Side-chain requirements of a minibinder for NosL

A binder that lies across both loops and helices must cover exposed nonpolar groups without stranding the charges and backbone polar groups beside them. The chosen site on the nitrous oxide reductase accessory protein NosL, from Rhodocyclales, posed this problem, since methionine, cysteine and phenylalanine side chains lay among several arginines. All structures and binding outcomes described here were computed rather than measured.

Target sequence: MLEGGIAVAAERVPVEVGKEIRCPVCGMYPAQYPTWRAQLIFKDNQARVFDSPVDLFRFLLAMPMFDKGHSAEEVDAVFVTDFLKRNWIDGRKAFFVAGSDAKGPMRDANLPAFAERDAATAFAADRGGRVVGFSEVTRDLLRSLGGGTHHHH

Starting binder sequence: MSNEEIARRLYDRLMNLAKYSKDPKSYKFVLDLAELAFDFLKKHSSISRSEFRRALNRYMFDFIDKYDEDEPFFESFREALKIIFDIFEEFKD

Computed backbone of the complex, before any changes:
């Protein structure tokens, strides 16, 4: 039943991460990484699950390289894991720490995520890096995580 | 299955993919990936399957971060990624 003439869309909830589900970016199993895993859900109800925020953003920012059938505009919900609390949080409202010494599932630099800005700030003070929001994670930021400079290629 | 056998099969499938590439950047990308797999075989006979897989993925991700959008390349990338996923799944047991 519509309330007040405004349709209230059902909010997405995170999907269960089965042991056999594989990250479409790196092929690892997100179920093995409960502090890092991320997911997105498309408007057509399909989901993709990732072993870390870096792979989530690689997918979002270069989707044609990983998924021919969808575009970034079709993403309805994004969920990431709070690095300390290990619960699913809204990825679009999350705070990420870029440039810390935390190593992700692939043993490279990654983007630990936090529900609260204060938690992200404390983490950055302790482990290095800076706090960024969802929209600030660009291809240039991802490139900068790969060990400092990319000009030696 | 051994890393040697995985690398040999990966090389064969990637070389077949390269044969049908009509874009020079895609061709070189696929050839370089095939060569990387073979080099690991020659230099790292005891490398774990997980380490081998991570090395291949790192190469592909580094290339992504430098690449401009180009649909012929995207198709080659998706096909190469599928080959890697399929090979490691086939020989998981």
């Amino acid at each position: 039943m519509l309330e007040g003439g405004i349709a209230v869309a059902a909010e997405r909830v995170p999907v269960e991460v089965g042991k056999e589900i594989r990250c479409p970016v790196c092929g690892m199993y997100p179920a093995q990484y409960p502090t890092w895993r991320a997911q997105l859900i498309f408007k057509d109800n399909q989901a993709r699950v990732f072993d870390s925020p870096v792979d989530l953003f690689r997918f979002l920012l270069a989707m044609p390289m990983f998924d021919k059938g969808h575009s970034a505009e079709e993403v309805d919900a994004v969920f990431v894991t709070d690095f300390l609390k290990r619960n699913w949080i809204d990825g679009r409202k999350a705070f990420f720490v870029a440039g810390s010494d935390a190593k992700g599932p692939m043993r490279d630099a990654n983007l630990p995520a936090f529900a609260e800005r204060d938690a992200a700030t404390a983490f950055a003070a302790d482990r290095g890096g800076r706090v960024v929001g969802f929209s600030e994670v660009t291809r240039d930021l991802l490139r900068s995580l790969g060990g400092g400079t990319h000009h030696h290629h | 299955m051994s890393n040697e056998e995985i690398a040999r099969r990966l090389y064969d499938r990637l070389m077949n993919l390269a044969k049908y590439s009509k874009d020079p950047k895609s061709y070189k990308f696929v050839l370089d990936l095939a060569e990387l797999a073979f080099d690991f075989l020659k230099k790292h006979s005891s490398i774990s399957r997980s380490e081998f897989r991570r090395a291949l993925n790192r190469y592909m991700f580094d290339f992504i971060d430098k690449y401009d959008e180009d649909e012929p390349f995207f198709e080659s990338f998706r096909e190469a990624l599928k080959i890697i996923f399929d090979i490691f799944e086939e020989f998981k047991d």

The 93-residue binder faced the target mainly through its third and fourth helices. Each variant was made from the reference, meaning the best design up to that point, and compared with it. Mutated positions always belong to the binder.

The first variant combined F to L at position 61, F to A at position 77 and F to A at position 85. On the target, F61 had touched V25, C26, R58 and M106; F77 had touched M65 and F66; and F85 had touched P24, C26 and G27. Together the mutations greatly worsened predicted binding, and the binder could not be placed reliably. Losing three rings probably removed too much nonpolar contact, although their separate shares were unresolved.

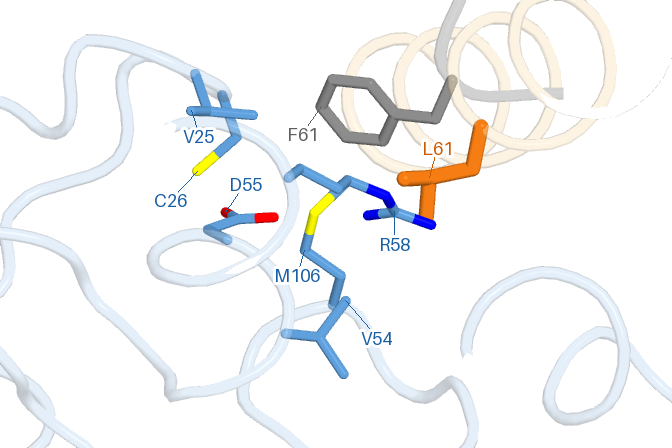
F to L at position 61, laid onto the earlier pose near target V25, C26, R58 and M106, with the old side chain gray, the new one orange and target residues blue. Here and below, any dashes link polar atoms that lie close in one sampled model; the text counts only contacts that most of the models share.

F to H at position 63 was evaluated next, at a residue with no lasting target contact. This binder was predicted to bind about as strongly as the reference, which was retained. H63 also stayed clear of the target. Binder I64 gained contact with target A62, and binder D65 formed a salt bridge with target R143, without evident benefit.

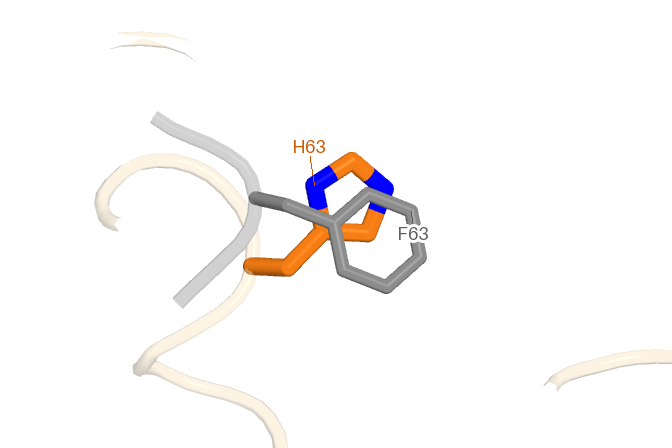
F to H at position 63, with no target residue near enough to draw.

Another variant carried F to E at position 85 alone, replacing the ring that lay against target P24, C26 and G27. Predicted binding worsened greatly, and no dependable binding arrangement emerged. A carboxylate is costly to strip of water and was probably a poor substitute for a ring covering this largely nonpolar stretch of loop.

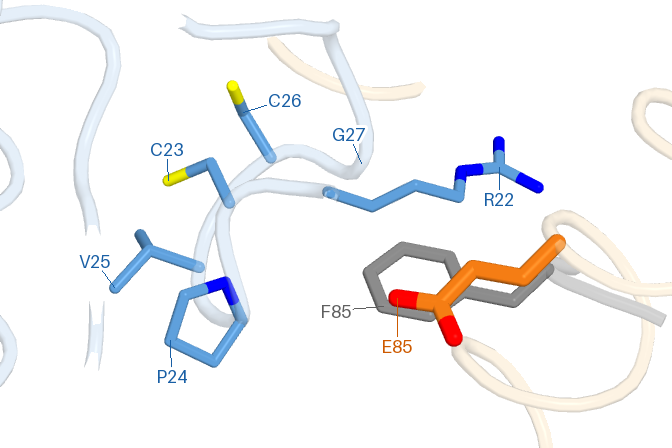
F to E at position 85, beside target residues R22 through G27.

The mutation K to F at position 92, in the binder's terminal loop, replaced a lysine that only grazed target Y29. It improved predicted binding, and the variant became the reference. F92 rested against target M28 and R107, plausibly because a ring suits both methionine and the flat face of arginine. Elsewhere, binder Y67 reached target A62, M65 and R139, while binder R53 and N57 lost hydrogen bonds to the target backbone.

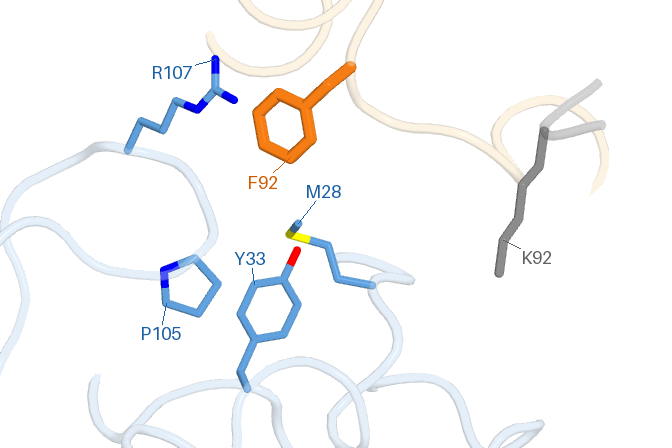
K to F at position 92, with the old binder laid onto the new pose near target M28, Y33, P105 and R107.

I to M at position 64, D to P at position 68 and F to A at position 74 were evaluated together. I64 had touched target M65 and F66, D68 had no persistent partner, and F74 had touched target P64 and M65. This binder was predicted to bind more strongly than the reference, and all three mutations were carried forward. M64 met target A62 and M65, A74 still reached M65, and P68 made no regular contact. Binder F61 gained target F66, while binder Y67 lost its recent contacts. A better fit around target M65 or a stiffer binder loop may have helped, but no single mutation could be credited.

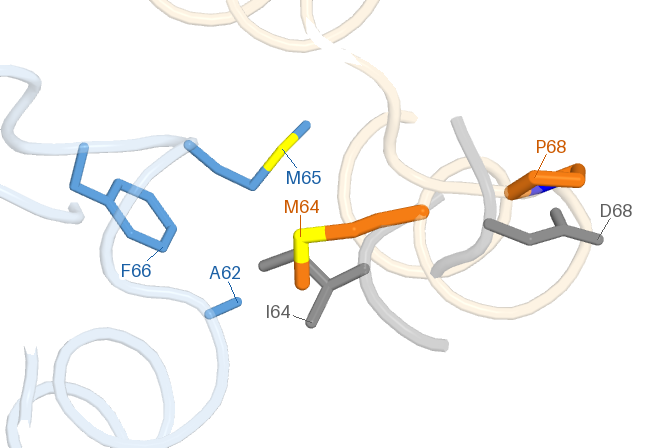
I to M at position 64 and D to P at position 68, with target A62, M65 and F66.

For D to E at position 62, the original aspartate had no stable contact with the target. Predicted binding held, and the reference stood. E62 likewise found no partner, so lengthening the acid probably changed little at the interface.

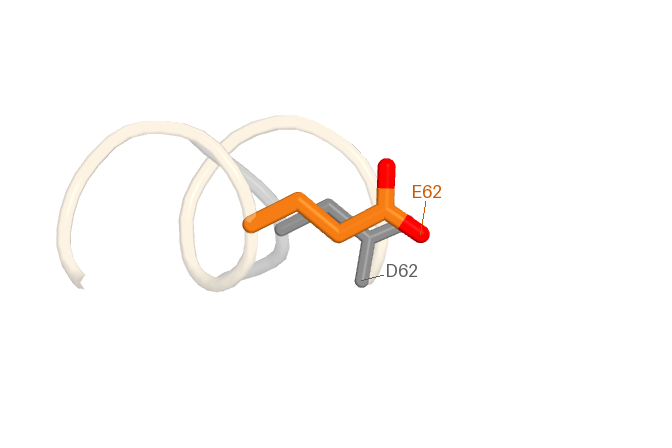
D to E at position 62, with no target residue within drawing range.

A further variant joined E to L at position 69, E to Q at position 71 and F to L at position 91. E69 had touched target M65 and formed a salt bridge with target R139, E71 had been free of the target, and F91 had covered target C26, G27 and M28. The combination worsened predicted binding. L69 touched target A62, M65 and R139 but could not pair charges, and neither Q71 nor L91 held a contact. The lost salt bridge, the lost ring or both could have been responsible.

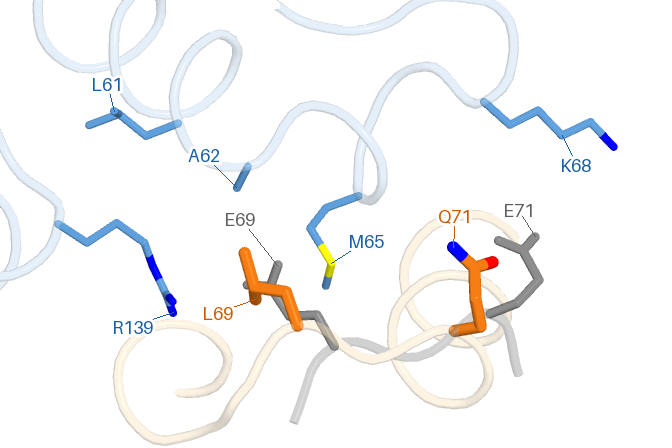
E to L at position 69 and E to Q at position 71, with target L61, A62, M65, K68 and R139.

F to H at position 63 was evaluated again in the current reference, where F63 still lacked a target partner. This binder was expected to bind about as well as the reference and was not adopted. H63 remained out of contact. Binder R54 gained a salt bridge with target D108 and binder M64 exchanged target M65 for target R58, apparently to little net effect.

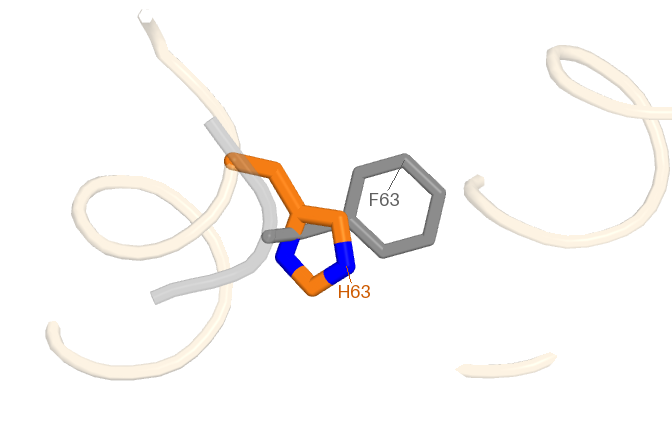
F to H at position 63, with no target residue close enough to show.

The mutation F to L at position 61 was then examined alone, where the ring touched target V25, R58 and F66. Predicted binding worsened. L61 kept only target R58, and binder F85 and F91 lost target V25 and M28, respectively. Leucine was probably too small to span the two parts of the site, and new hydrogen bonds from binder R53 and N57 did not compensate.

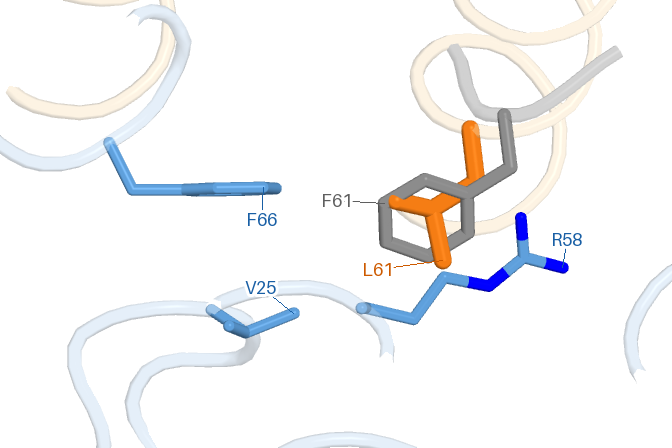
F to L at position 61, with target V25, R58 and F66.

F to H at position 91 altered the ring lying over target C26, G27 and M28. It weakened predicted binding. H91 left that patch and hydrogen-bonded to target Q32, while binder F92 shifted from target R107 to M106. Since leucine had also lost the patch, this position appeared to need a side chain both large and nonpolar.

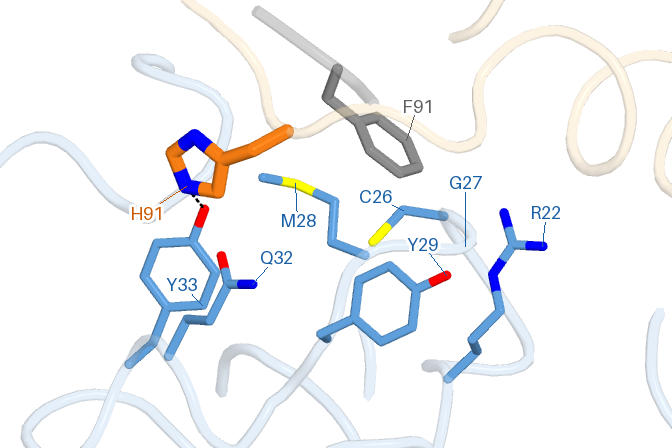
F to H at position 91, with target C26, G27, M28 and Q32 among the residues drawn.

S to L at position 50 was evaluated on the third helix, where serine only brushed target R107. This binder was predicted to bind more strongly than the reference and replaced it. L50 lay against target M106 and R107, and binder R53 also gained contact with M106. Leucine probably covered nonpolar surface on this target loop that serine was too short to reach.

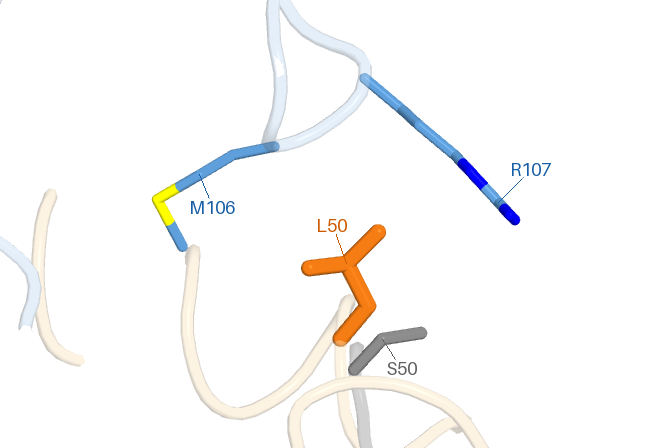
S to L at position 50, with target M106 and R107.

The next variant carried D to H at position 65, F to L at position 73 and F to E at position 92. D65 had formed a salt bridge with target R143, F73 had touched target M65, and F92 had touched target M28 and R107. Predicted binding worsened greatly. H65 touched target R139 and R143 without a salt bridge, L73 retained M65, and E92 reached only target Y29. Loss of the charge pair and of the ring at position 92 were both plausible causes.

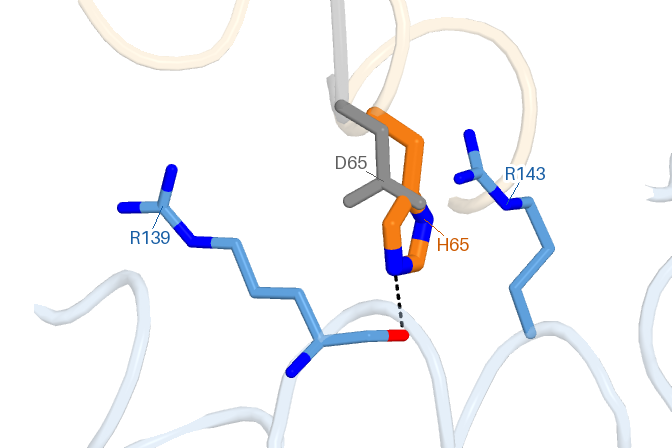
D to H at position 65, with target R139 and R143.

D to E at position 65 lengthened the acid that paired with target R143. It left predicted binding essentially unchanged, and aspartate was kept. E65 made the same salt bridge, suggesting that the flexible arginine could accommodate either length.

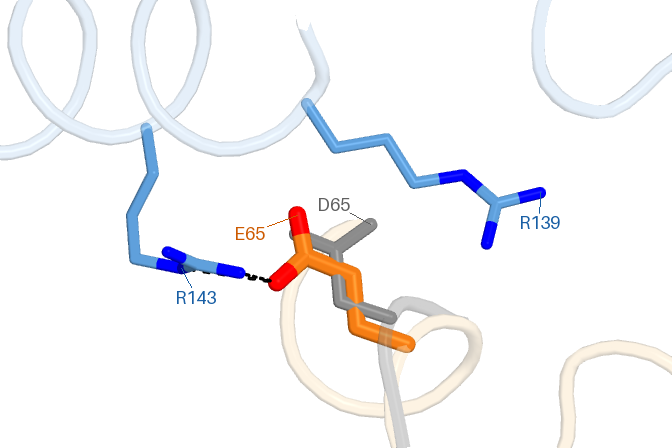
D to E at position 65, with target R139 and R143.

R to I at position 53, R to H at position 54 and F to L at position 92 were evaluated together. R53 and R54 had hydrogen-bonded to the backbone of target C26 and M106, respectively, and F92 had covered target M28 and R107. This binder was predicted to bind far more weakly than the reference. I53 and H54 still touched M106 but made neither hydrogen bond, and L92 merely skimmed target Y29. The shorter side chains probably loosened the hold on both target loops, though no one mutation was isolated.

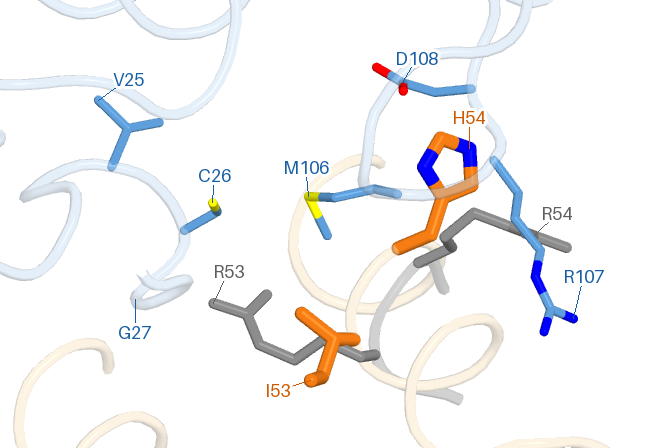
R to H at position 54 and R to I at position 53, with target V25 through G27 and M106 through D108.

Another variant combined R to M at position 53, R to M at position 58 and F to Y at position 85. R53 had bonded to the target C26 backbone, binder R58 had no consistent contact, and F85 had lain along target R22 and P24 through G27. Predicted binding worsened greatly. M53 scarcely reached the target and M58 remained free. Y85 gained hydrogen bonds to the backbone of target C23, P24 and V25, but no longer nestled against R22 and V25. The new bonds may not have repaid the cost of burying a hydroxyl, or the missing arginines may have dominated.

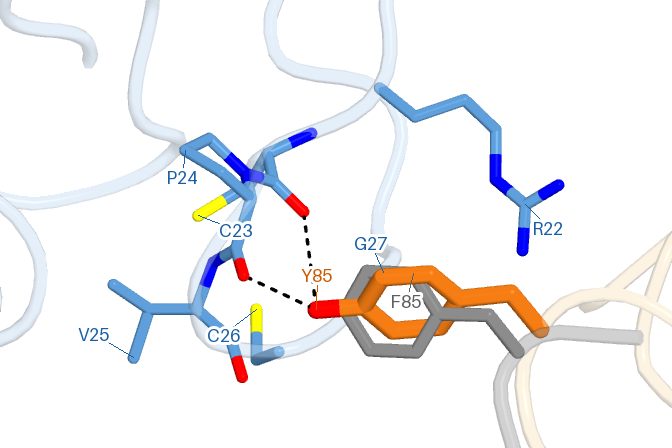
F to Y at position 85, beside target residues R22 through G27.

R to I at position 54 was paired with F to W at position 77 and F to W at position 88. R54 had bonded to the target M106 backbone, F77 had touched target M65 and F66, and the F88 backbone had bonded to target R22. The combination worsened predicted binding. W77 kept both partners, but I54 touched target M106 and R107 without a hydrogen bond, and W88 only grazed R22. Binder L50 also lost M106 and R107. The lost bonds or the bulkier rings may have disturbed the fit.

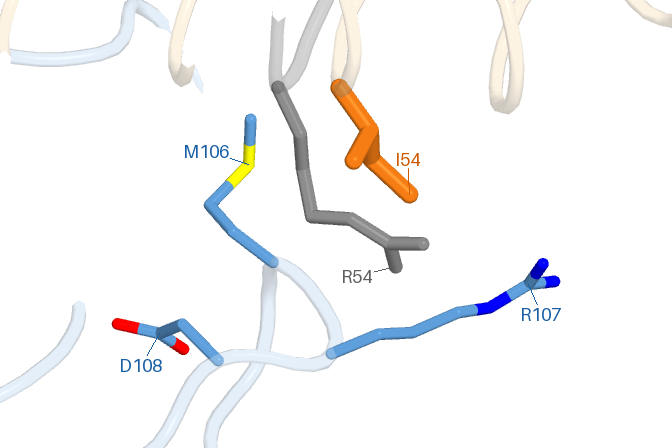
R to I at position 54, with target M106, R107 and D108.

The best design overall was the variant that introduced leucine at position 50, and it also carried M64, P68, A74 and F92. Its predicted binding was far better than that of the starting design, and its interface was modelled with confidence.

Final binder sequence: MSNEEIARRLYDRLMNLAKYSKDPKSYKFVLDLAELAFDFLKKHSSISRLEFRRALNRYMFDFMDKYPEDEPFAESFREALKIIFDIFEEFFD

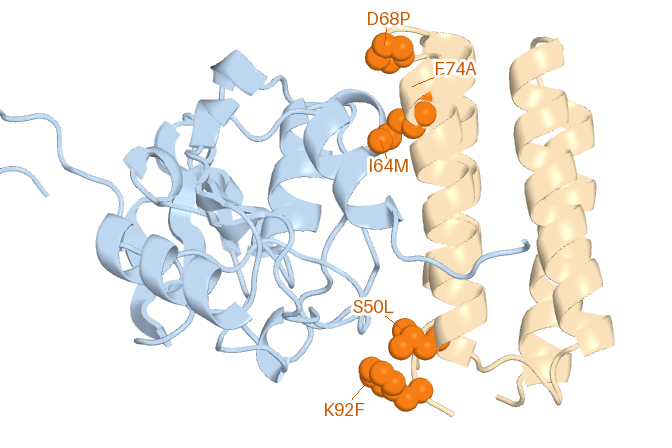
The whole final complex, with the target pale blue, the binder pale orange and side chains that differ from the start shown as orange spheres.

The predictions favored broad nonpolar coverage of this target. Single mutations supported phenylalanine at binder position 61, against target V25, R58 and F66; at position 85, along the target loop from R22 to G27; at position 91, over target G27 and M28; and at position 92, against target M28 and R107. They also supported leucine at position 50, against target M106 and R107. In the best model, binder M64, F73, A74, F77 and L81 enclosed target M65 and F66, so position 74 did not require a ring.

Among polar groups, the predictions favored keeping arginines at binder positions 53 and 54 to bond with the target backbone, though that evidence came only from combined mutations. Either acid at position 65 paired with target R143, and positions 62 and 63 tolerated the changes tried. The predictions argued against shrinking the ring at position 61, introducing an acid at position 85, or trading the nonpolar contacts of position 91 for a hydrogen bond.